The binder, a nanobody, covered a mostly helical surface of a dynein light chain from Ochrophyta. This surface ran from a loop near the target's N-terminus, across a helix bearing methionine and leucine side chains, to a second helix and the neighboring strands.

Target sequence: MNEDLPPISEKEMRKLMSKALIKHTDMPQEMATETLEVITMAVDKFLNNKNYEAASLLIKNTLDKKFGLTWHCAVGEGFGFDVTCQNRYLIYVFYGNVGVVCYKC

Starting nanobody: EVQLVESGGGLVQPGGSLTLSCAASGFSISFYVMAWYRQAPGKKRELVAGINNVLDTVYMDSVKGRFTISRDNAKNSVYLQMNSLRAEDTAVYYCATVKNPFSPLLGLPLEYLWGQGTLVTVSS

A model of the two together, with the target as the first chain:
Amino acid sequence: MNEDLPPISEKEMRKLMSKALIKHTDMPQEMATETLEVITMAVDKFLNNKNYEAASLLIKNTLDKKFGLTWHCAVGEGFGFDVTCQNRYLIYVFYGNVGVVCYKC
Amino acid sequence: EVQLVESGGGLVQPGGSLTLSCAASGFSISFYVMAWYRQAPGKKRELVAGINNVLDTVYMDSVKGRFTISRDNAKNSVYLQMNSLRAEDTAVYYCATVKNPFSPLLGLPLEYLWGQGTLVTVSS
């Protein structure tokens, strides 16, 4: 384990990290954590070729296995959405210009 | 394997310039905050500069106007341009990121991924 970092360093890092992440979620904290990890993995895999359809499929399939059927996912740049589905199963995040919404119906 | 590899360190005279590079492998930097830290002998490691995925930046006060952080997501790399170097800038420079980008929003401690470091010596 490295030595403690100065408090100002950690404060600045937290500020930078917070600016462009979760836009909205009603998920319980543990589900949100696992879903964010799935989203990060899938978008990282397909961002370079902008294969957002493949990213959304990977996210959806992984969430179906983890939390039961039936999940839906959209990944893209410059979209809006409105969905009415099960409460406590919605997350919407931004990674720069890329939006990701996941919800369960 | 997930790793960060720094390069570009060396010996430079005061007032000189140097460019550090950090190549990431095993993951894409596109959604991560990337940072440069430095550690002088006998001192604590400190944040020099950071850049997030939307190109917001932060700099420590003593390097503002002299150092510039940048990222090239297509090359999966981050850079530190250091100008007007001073003896006080002598340190091992580390490239870093935080493994879970959602740690601040989840109230979790920041867990860092570190490179091995590159030595910058500013001396006449």

All structures and binding outcomes here came from computation, not experiment. Residues are numbered sequentially along each chain, without an antibody numbering scheme.

At the start, the binder's CDR1 and CDR3 loops shared the target patch formed by M13, R14, L16 and M17. Binder F31 and F102 both reached target Y95, while framework residues Y37, R45 and W114 gathered around target L5. Each variant was compared with its parent, the best design up to that point.

## Variant 1: V58F and L106D

Combining V58F in CDR2 with L106D in CDR3 left computed binding about the same, so the parent stayed. Binder V58 had rested against target E12, and binder L106 against target T33. The variant could not be placed reliably, leaving the roles of the new ring and charge unknown.

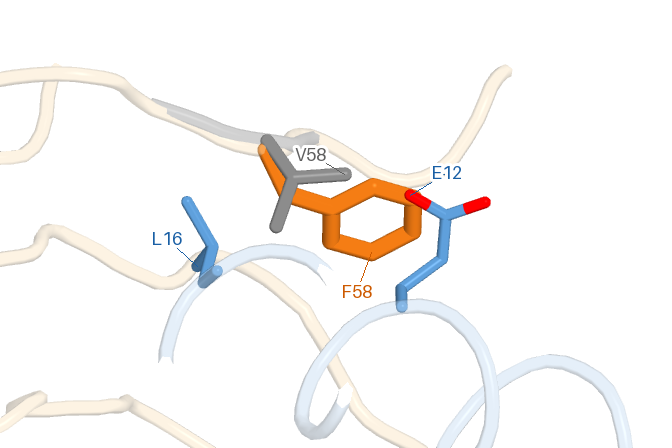
V58F near target E12 and L16, with the variant laid onto the parent's pose, the old side chain gray, the new one orange and target residues blue. Only one of the repeated predictions is pictured each time, with dashes for its possible hydrogen bonds; a bond that most other predictions lack is treated as absent in the text.

## Variant 2: V33E

The CDR1 change V33E was disfavored by the calculation. The valine had sat among target M13, L16 and M17. No dependable pose emerged for the glutamate. A charge may have been costly beside these nonpolar residues, although that inference applied only to this parent.

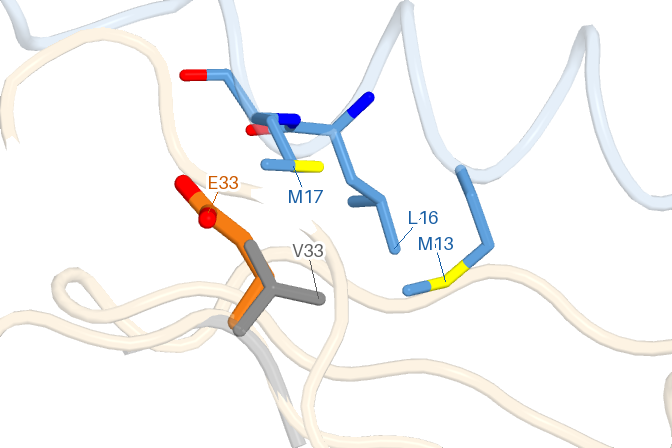
V33E near target M13, L16 and M17, with the variant laid onto the parent's pose.

## Variant 3: S30R and P104A

With S30R in CDR1 and P104A in CDR3, computed binding went up, and both changes were carried forward. Binder S30 had lacked a steady partner. The longer, positive arginine formed a salt bridge with target D44, lay against target T40 and Y95, and hydrogen-bonded to that tyrosine. Binder A104 kept the proline's contacts with target R14 and M17.

The pose also shifted. Binder F31 gained target L36, I39 and V93, while binder F102 left target Y95. The arginine offered a plausible explanation for the gain, but neither change was tested alone.

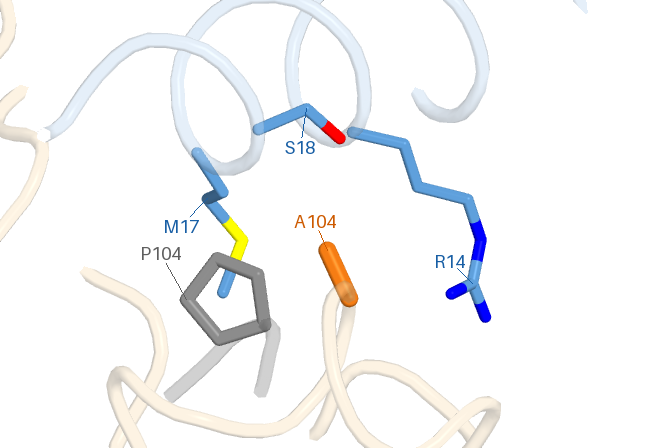
P104A beside target R14, M17 and S18.

## Variant 4: L105E and L110T

The CDR3 pair L105E and L110T was predicted to be very harmful. Binder L105 had only grazed target residues I22 to T25, whereas binder L110 had lain against target E10, R14 and M17. Making both leucines more polar may have removed useful nonpolar surface, but there was no trustworthy pose in which to check this.

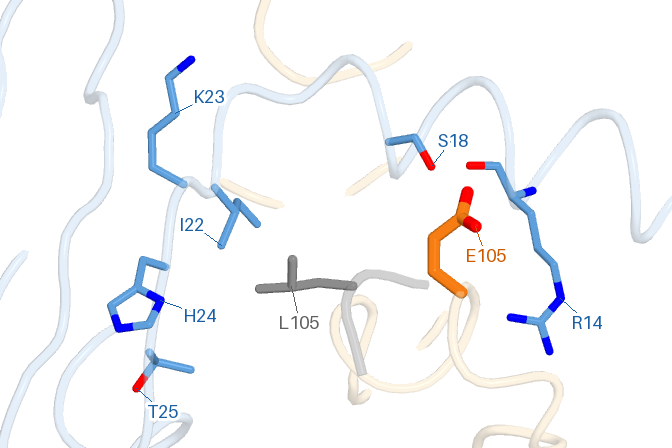
L105E near target R14, S18 and I22 to T25, with the variant laid onto the parent's pose.

## Variant 5: T57L and V98L

After T57L in CDR2 and V98L in CDR3, computed binding went down. Binder T57 had been at the fringe of target L16, and binder V98 had touched target M17. Leucine might have crowded that methionine, though the variant's placement was uncertain and either change could have been responsible.

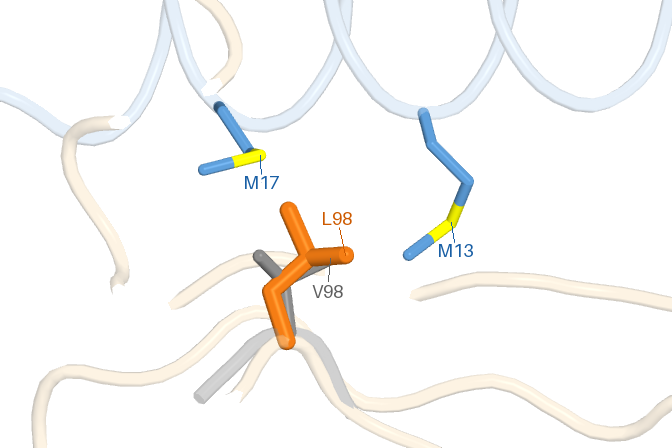
Binder V98L near target M13 and M17, with the variant overlaid on the parent's pose.

## Variant 6: V33Y

The calculation disfavored V33Y in CDR1. A large aromatic side chain replaced the compact valine next to target M13, L16 and M17, and no clear binding pose resulted. The space against this helix may have been too tight for tyrosine.

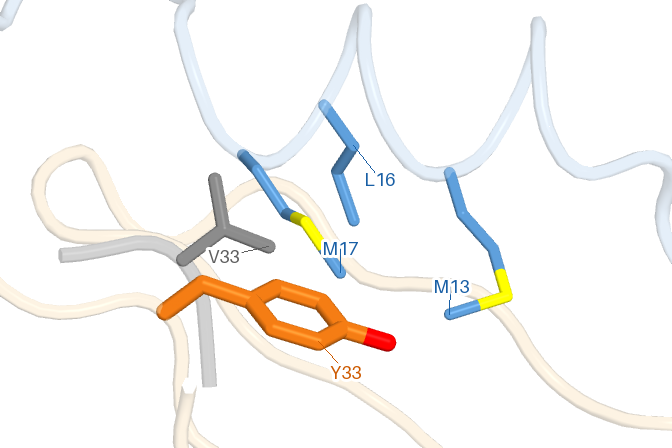
V33Y beside target M13, L16 and M17.

## Variant 7: Y32R

Y32R in CDR1 was predicted to be helpful, and the variant became the parent. The tyrosine had only brushed target T33, whereas the arginine formed a salt bridge with target D44. As the pose shifted, binder R30 gave up its own bridge to D44 and settled against target L47. Binder S28 also reached that leucine and made a backbone-to-backbone hydrogen bond with target D44.

Since this change came alone, the gain belonged to it. Position 32 was probably a better place from which to meet the aspartate's negative charge, as it let neighboring CDR1 residues engage too.

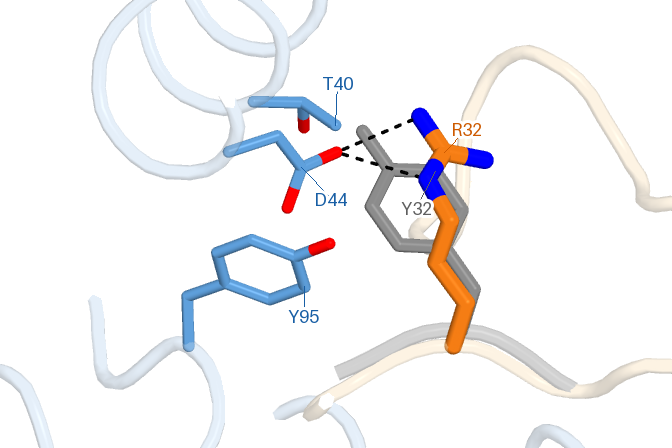
Y32R near target T40, D44 and Y95, with the old binder laid onto the new pose.

## Variant 8: S28T and A104G

S28T in CDR1 together with A104G in CDR3 sent computed binding down. Threonine still touched target D44 and L47, but lacked the serine's hydrogen bonds to target N48 and the D44 backbone. Glycine, without alanine's methyl group, hardly reached target R14 and M17. Either loss could have outweighed the packing gained elsewhere, on target K19 and A20.

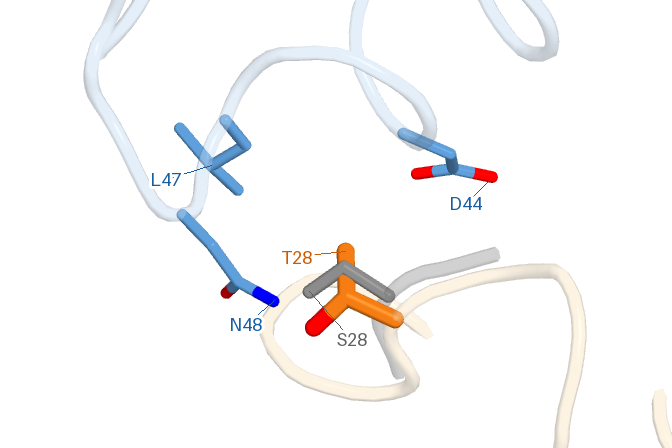
S28T beside target D44, L47 and N48.

## Variant 9: F27L and F102Y

The variant carrying F27L in CDR1 and F102Y in CDR3 was disfavored by the calculation. Position 27 stayed in marginal contact with target D44. Binder F102 had occupied a hydrophobic site made of target A20, I22, L36, V93 and Y95. Tyrosine added a hydrogen bond to the backbone of target F94 but lost the packing on V93 and Y95. Binder S28 also lost its backbone bond to target D44, and binder D56 its salt bridge with target K19. The new hydrogen bond apparently did not make up for these losses.

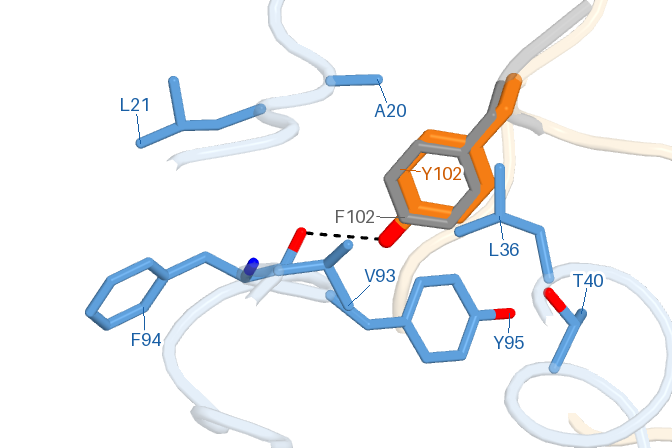
F102Y among target A20, L21, L36, T40, V93, F94 and Y95.

## Variant 10: R30Y and L108Y

Introducing two tyrosines, R30Y in CDR1 and L108Y in CDR3, was predicted to be harmful. Binder Y30 still leaned on target L47 and removed a positive charge from near target K50. Binder Y108 kept the backbone hydrogen bond to target R14 and added a hydrogen bond to target T33. These local contacts did not explain the result. Losses elsewhere may have mattered, including binder F31 on target G96 and binder N100 on target E37.

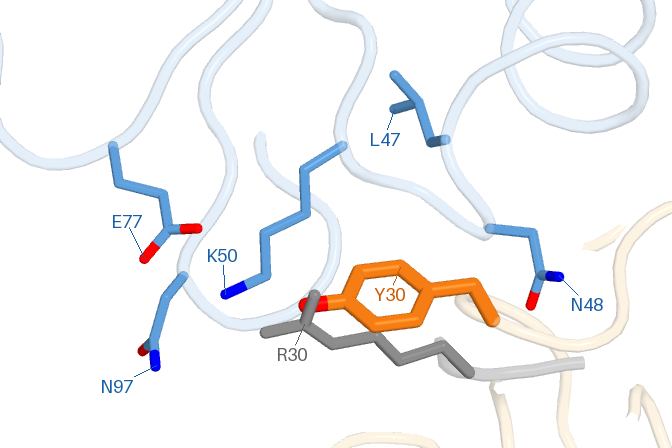
R30Y with target L47, N48, K50, E77 and N97.

## Variant 11: N52M

With N52M in CDR2, computed binding went down sharply. The asparagine had both touched target L16 and hydrogen-bonded to its backbone. Methionine is longer and has no side-chain hydrogen-bond donor, and the variant found no convincing pose. This suggested that the small amide helped to anchor CDR2.

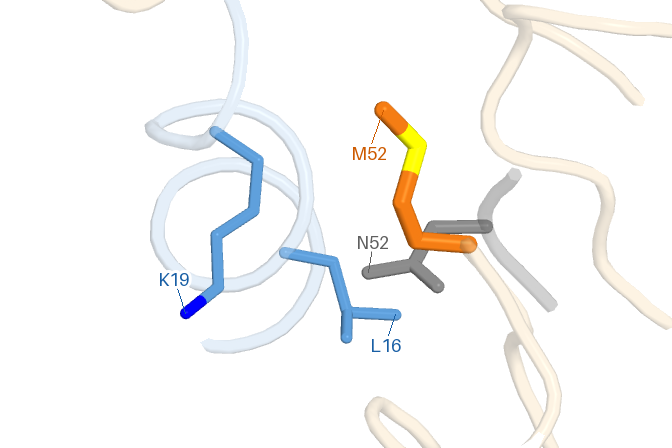
N52M beside target L16 and K19.

## Variant 12: V33E and L108I

V33E in CDR1, now paired with L108I in CDR3, was favored by the calculation, and both changes entered the parent. Binder E33 lay against target L16 and M17 but no longer against M13. Binder I108 preserved the leucine's backbone bond to target R14 and its contact with target T33. The gains appeared nearby: binder F102 reached target T40, and binder L106 met target T33 and made a backbone hydrogen bond to target Q29.

V33E alone had been disfavored in the starting design. Its effect may have depended on the intervening pose shifts, or the isoleucine may have offset a continuing cost.

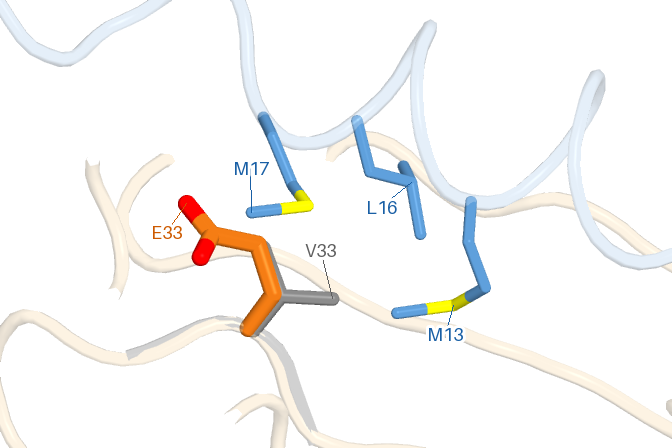
V33E beside target M13, L16 and M17.

## Variant 13: F31A and N52D

Together, F31A in CDR1 and N52D in CDR2 were predicted to be severely harmful. The phenylalanine had been surrounded by target L47, Y95, G96 and V98, and the asparagine had held the backbone of target L16. Neither replacement kept a steady contact. Alanine was presumably too short to fill the site, and aspartate, though shaped like asparagine, lacks its hydrogen-bond donor. Their shares of the loss could not be separated.

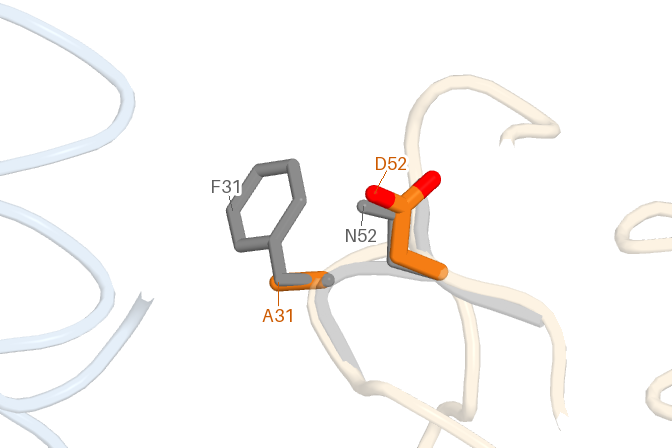
F31A and N52D, with the old binder laid onto the new pose and no target residue drawn.

## Variant 14: P101I and E111W

P101I and E111W, both in CDR3, were strongly disfavored by the calculation. Binder P101 had fitted against target T40 and Y95, while binder E111 had no regular partner. Losing proline's rigidity or adding a bulky tryptophan could have disturbed the loop, but the variant's pose was too uncertain to tell.

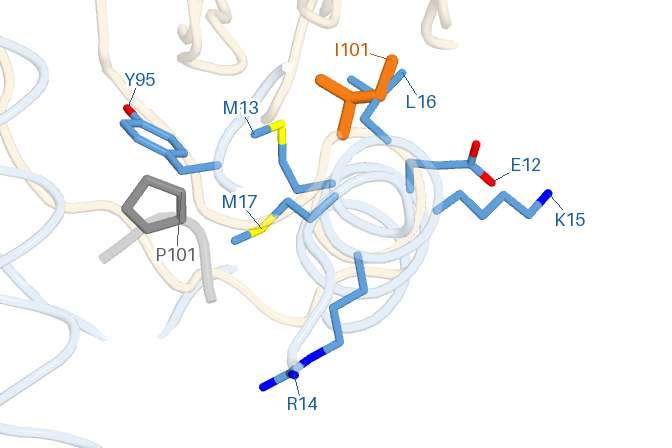
P101I with target E12 to M17 and Y95, the variant overlaid on the parent's pose.

## Variant 15: I108P and E111D

When CDR3 received I108P and E111D, computed binding went down. Proline retained the backbone bond to target R14 but lost the isoleucine's packing on target T33, and binder D111 only skimmed target N2. Other contacts rearranged, with binder F102 leaving target T40. A poorer fit of CDR3 along that helix was one possible cause.

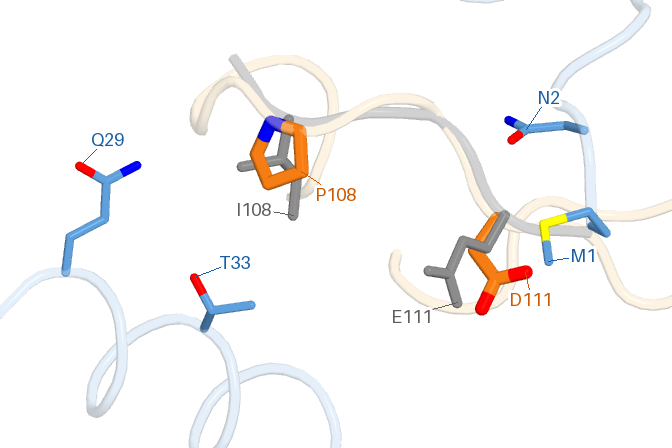
I108P and E111D with target M1, N2, Q29 and T33.

## Variant 16: N53E and K99I

N53E in CDR2 and K99I in CDR3 were jointly predicted to be helpful, and both were kept. The contacts gave little explanation. Position 53 remained at the edge of target K19, and position 99 went from grazing target T40 to grazing both E37 and T40. Glutamate may have suited the nearby lysine's charge, but no salt bridge appeared.

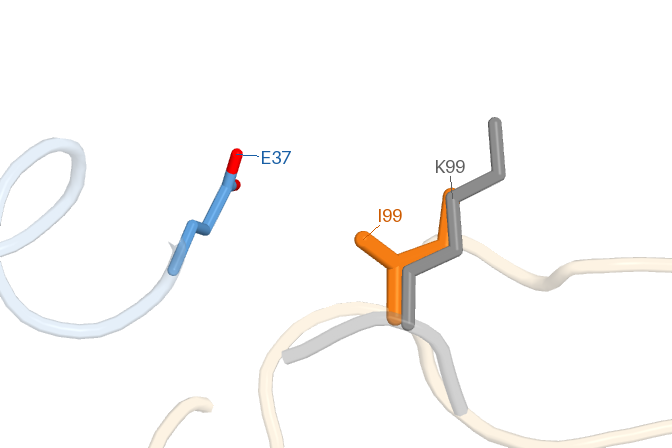
K99I beside target E37.

## Variant 17: N100D and Y112W

With the CDR3 changes N100D and Y112W, computed binding went down steeply, and the parent was retained. Binder N100 had hydrogen-bonded to the backbone of target T33 and rested on target E37, while binder Y112 had covered target L5. The variant had no reliable pose. Aspartate may have lost that bond and repelled the glutamate, though the larger tryptophan could also have contributed.

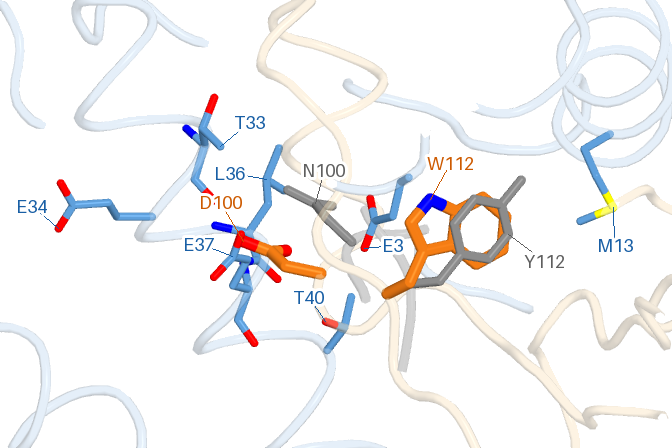
N100D and Y112W with target E3, M13, T33, E34, L36, E37 and T40, the variant laid onto the parent's pose.

## The resulting design and the target's preferences

The best design was variant 16, which carried S30R, Y32R, V33E, N53E, K99I, P104A and L108I. Its computed binding was far better than that of the starting nanobody, and its interface was predicted with confidence.

Final nanobody: EVQLVESGGGLVQPGGSLTLSCAASGFSIRFREMAWYRQAPGKKRELVAGINEVLDTVYMDSVKGRFTISRDNAKNSVYLQMNSLRAEDTAVYYCATVINPFSALLGIPLEYLWGQGTLVTVSS

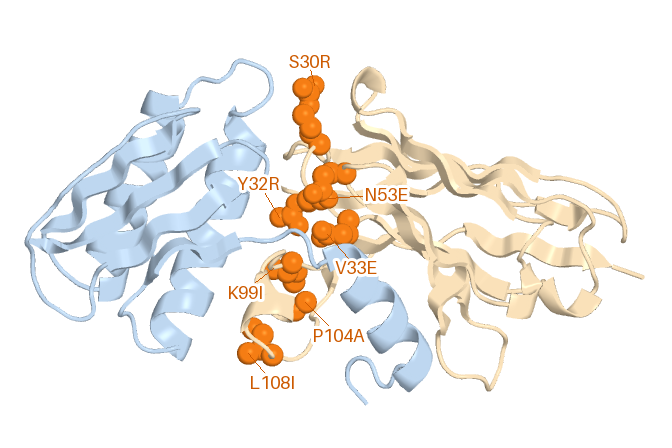
The whole final complex, with the target pale blue, the binder pale orange and side chains that differ from the start as orange spheres.

The predictions favored hydrophobic packing supported by a few well-placed polar groups. Binder F31 lay between target L47 and the region around Y95, and binder F102 filled the site around target I22, L36 and V93. Binder A104 and L110 covered target R14 and M17. Among the polar groups, single changes gave the clearest support to arginine at position 32, paired with target D44, and asparagine at position 52, bonded to the backbone of target L16. The case for keeping binder S28, N100, P101 and the hydrophobic residues above rested on paired changes.

The predictions argued against tyrosine at binder position 33, where glutamate was accepted only in a later, paired setting. They also disfavored variants that shrank binder F31 or A104, made binder L105 and L110 polar, or turned a backbone-binding asparagine into aspartate. Extra hydrogen bonds from tyrosine at positions 102 and 108 did not rescue their variants. Overall, the calculation favored a binder that kept its phenylalanines packed, its asparagines on the target backbone and an arginine facing target D44.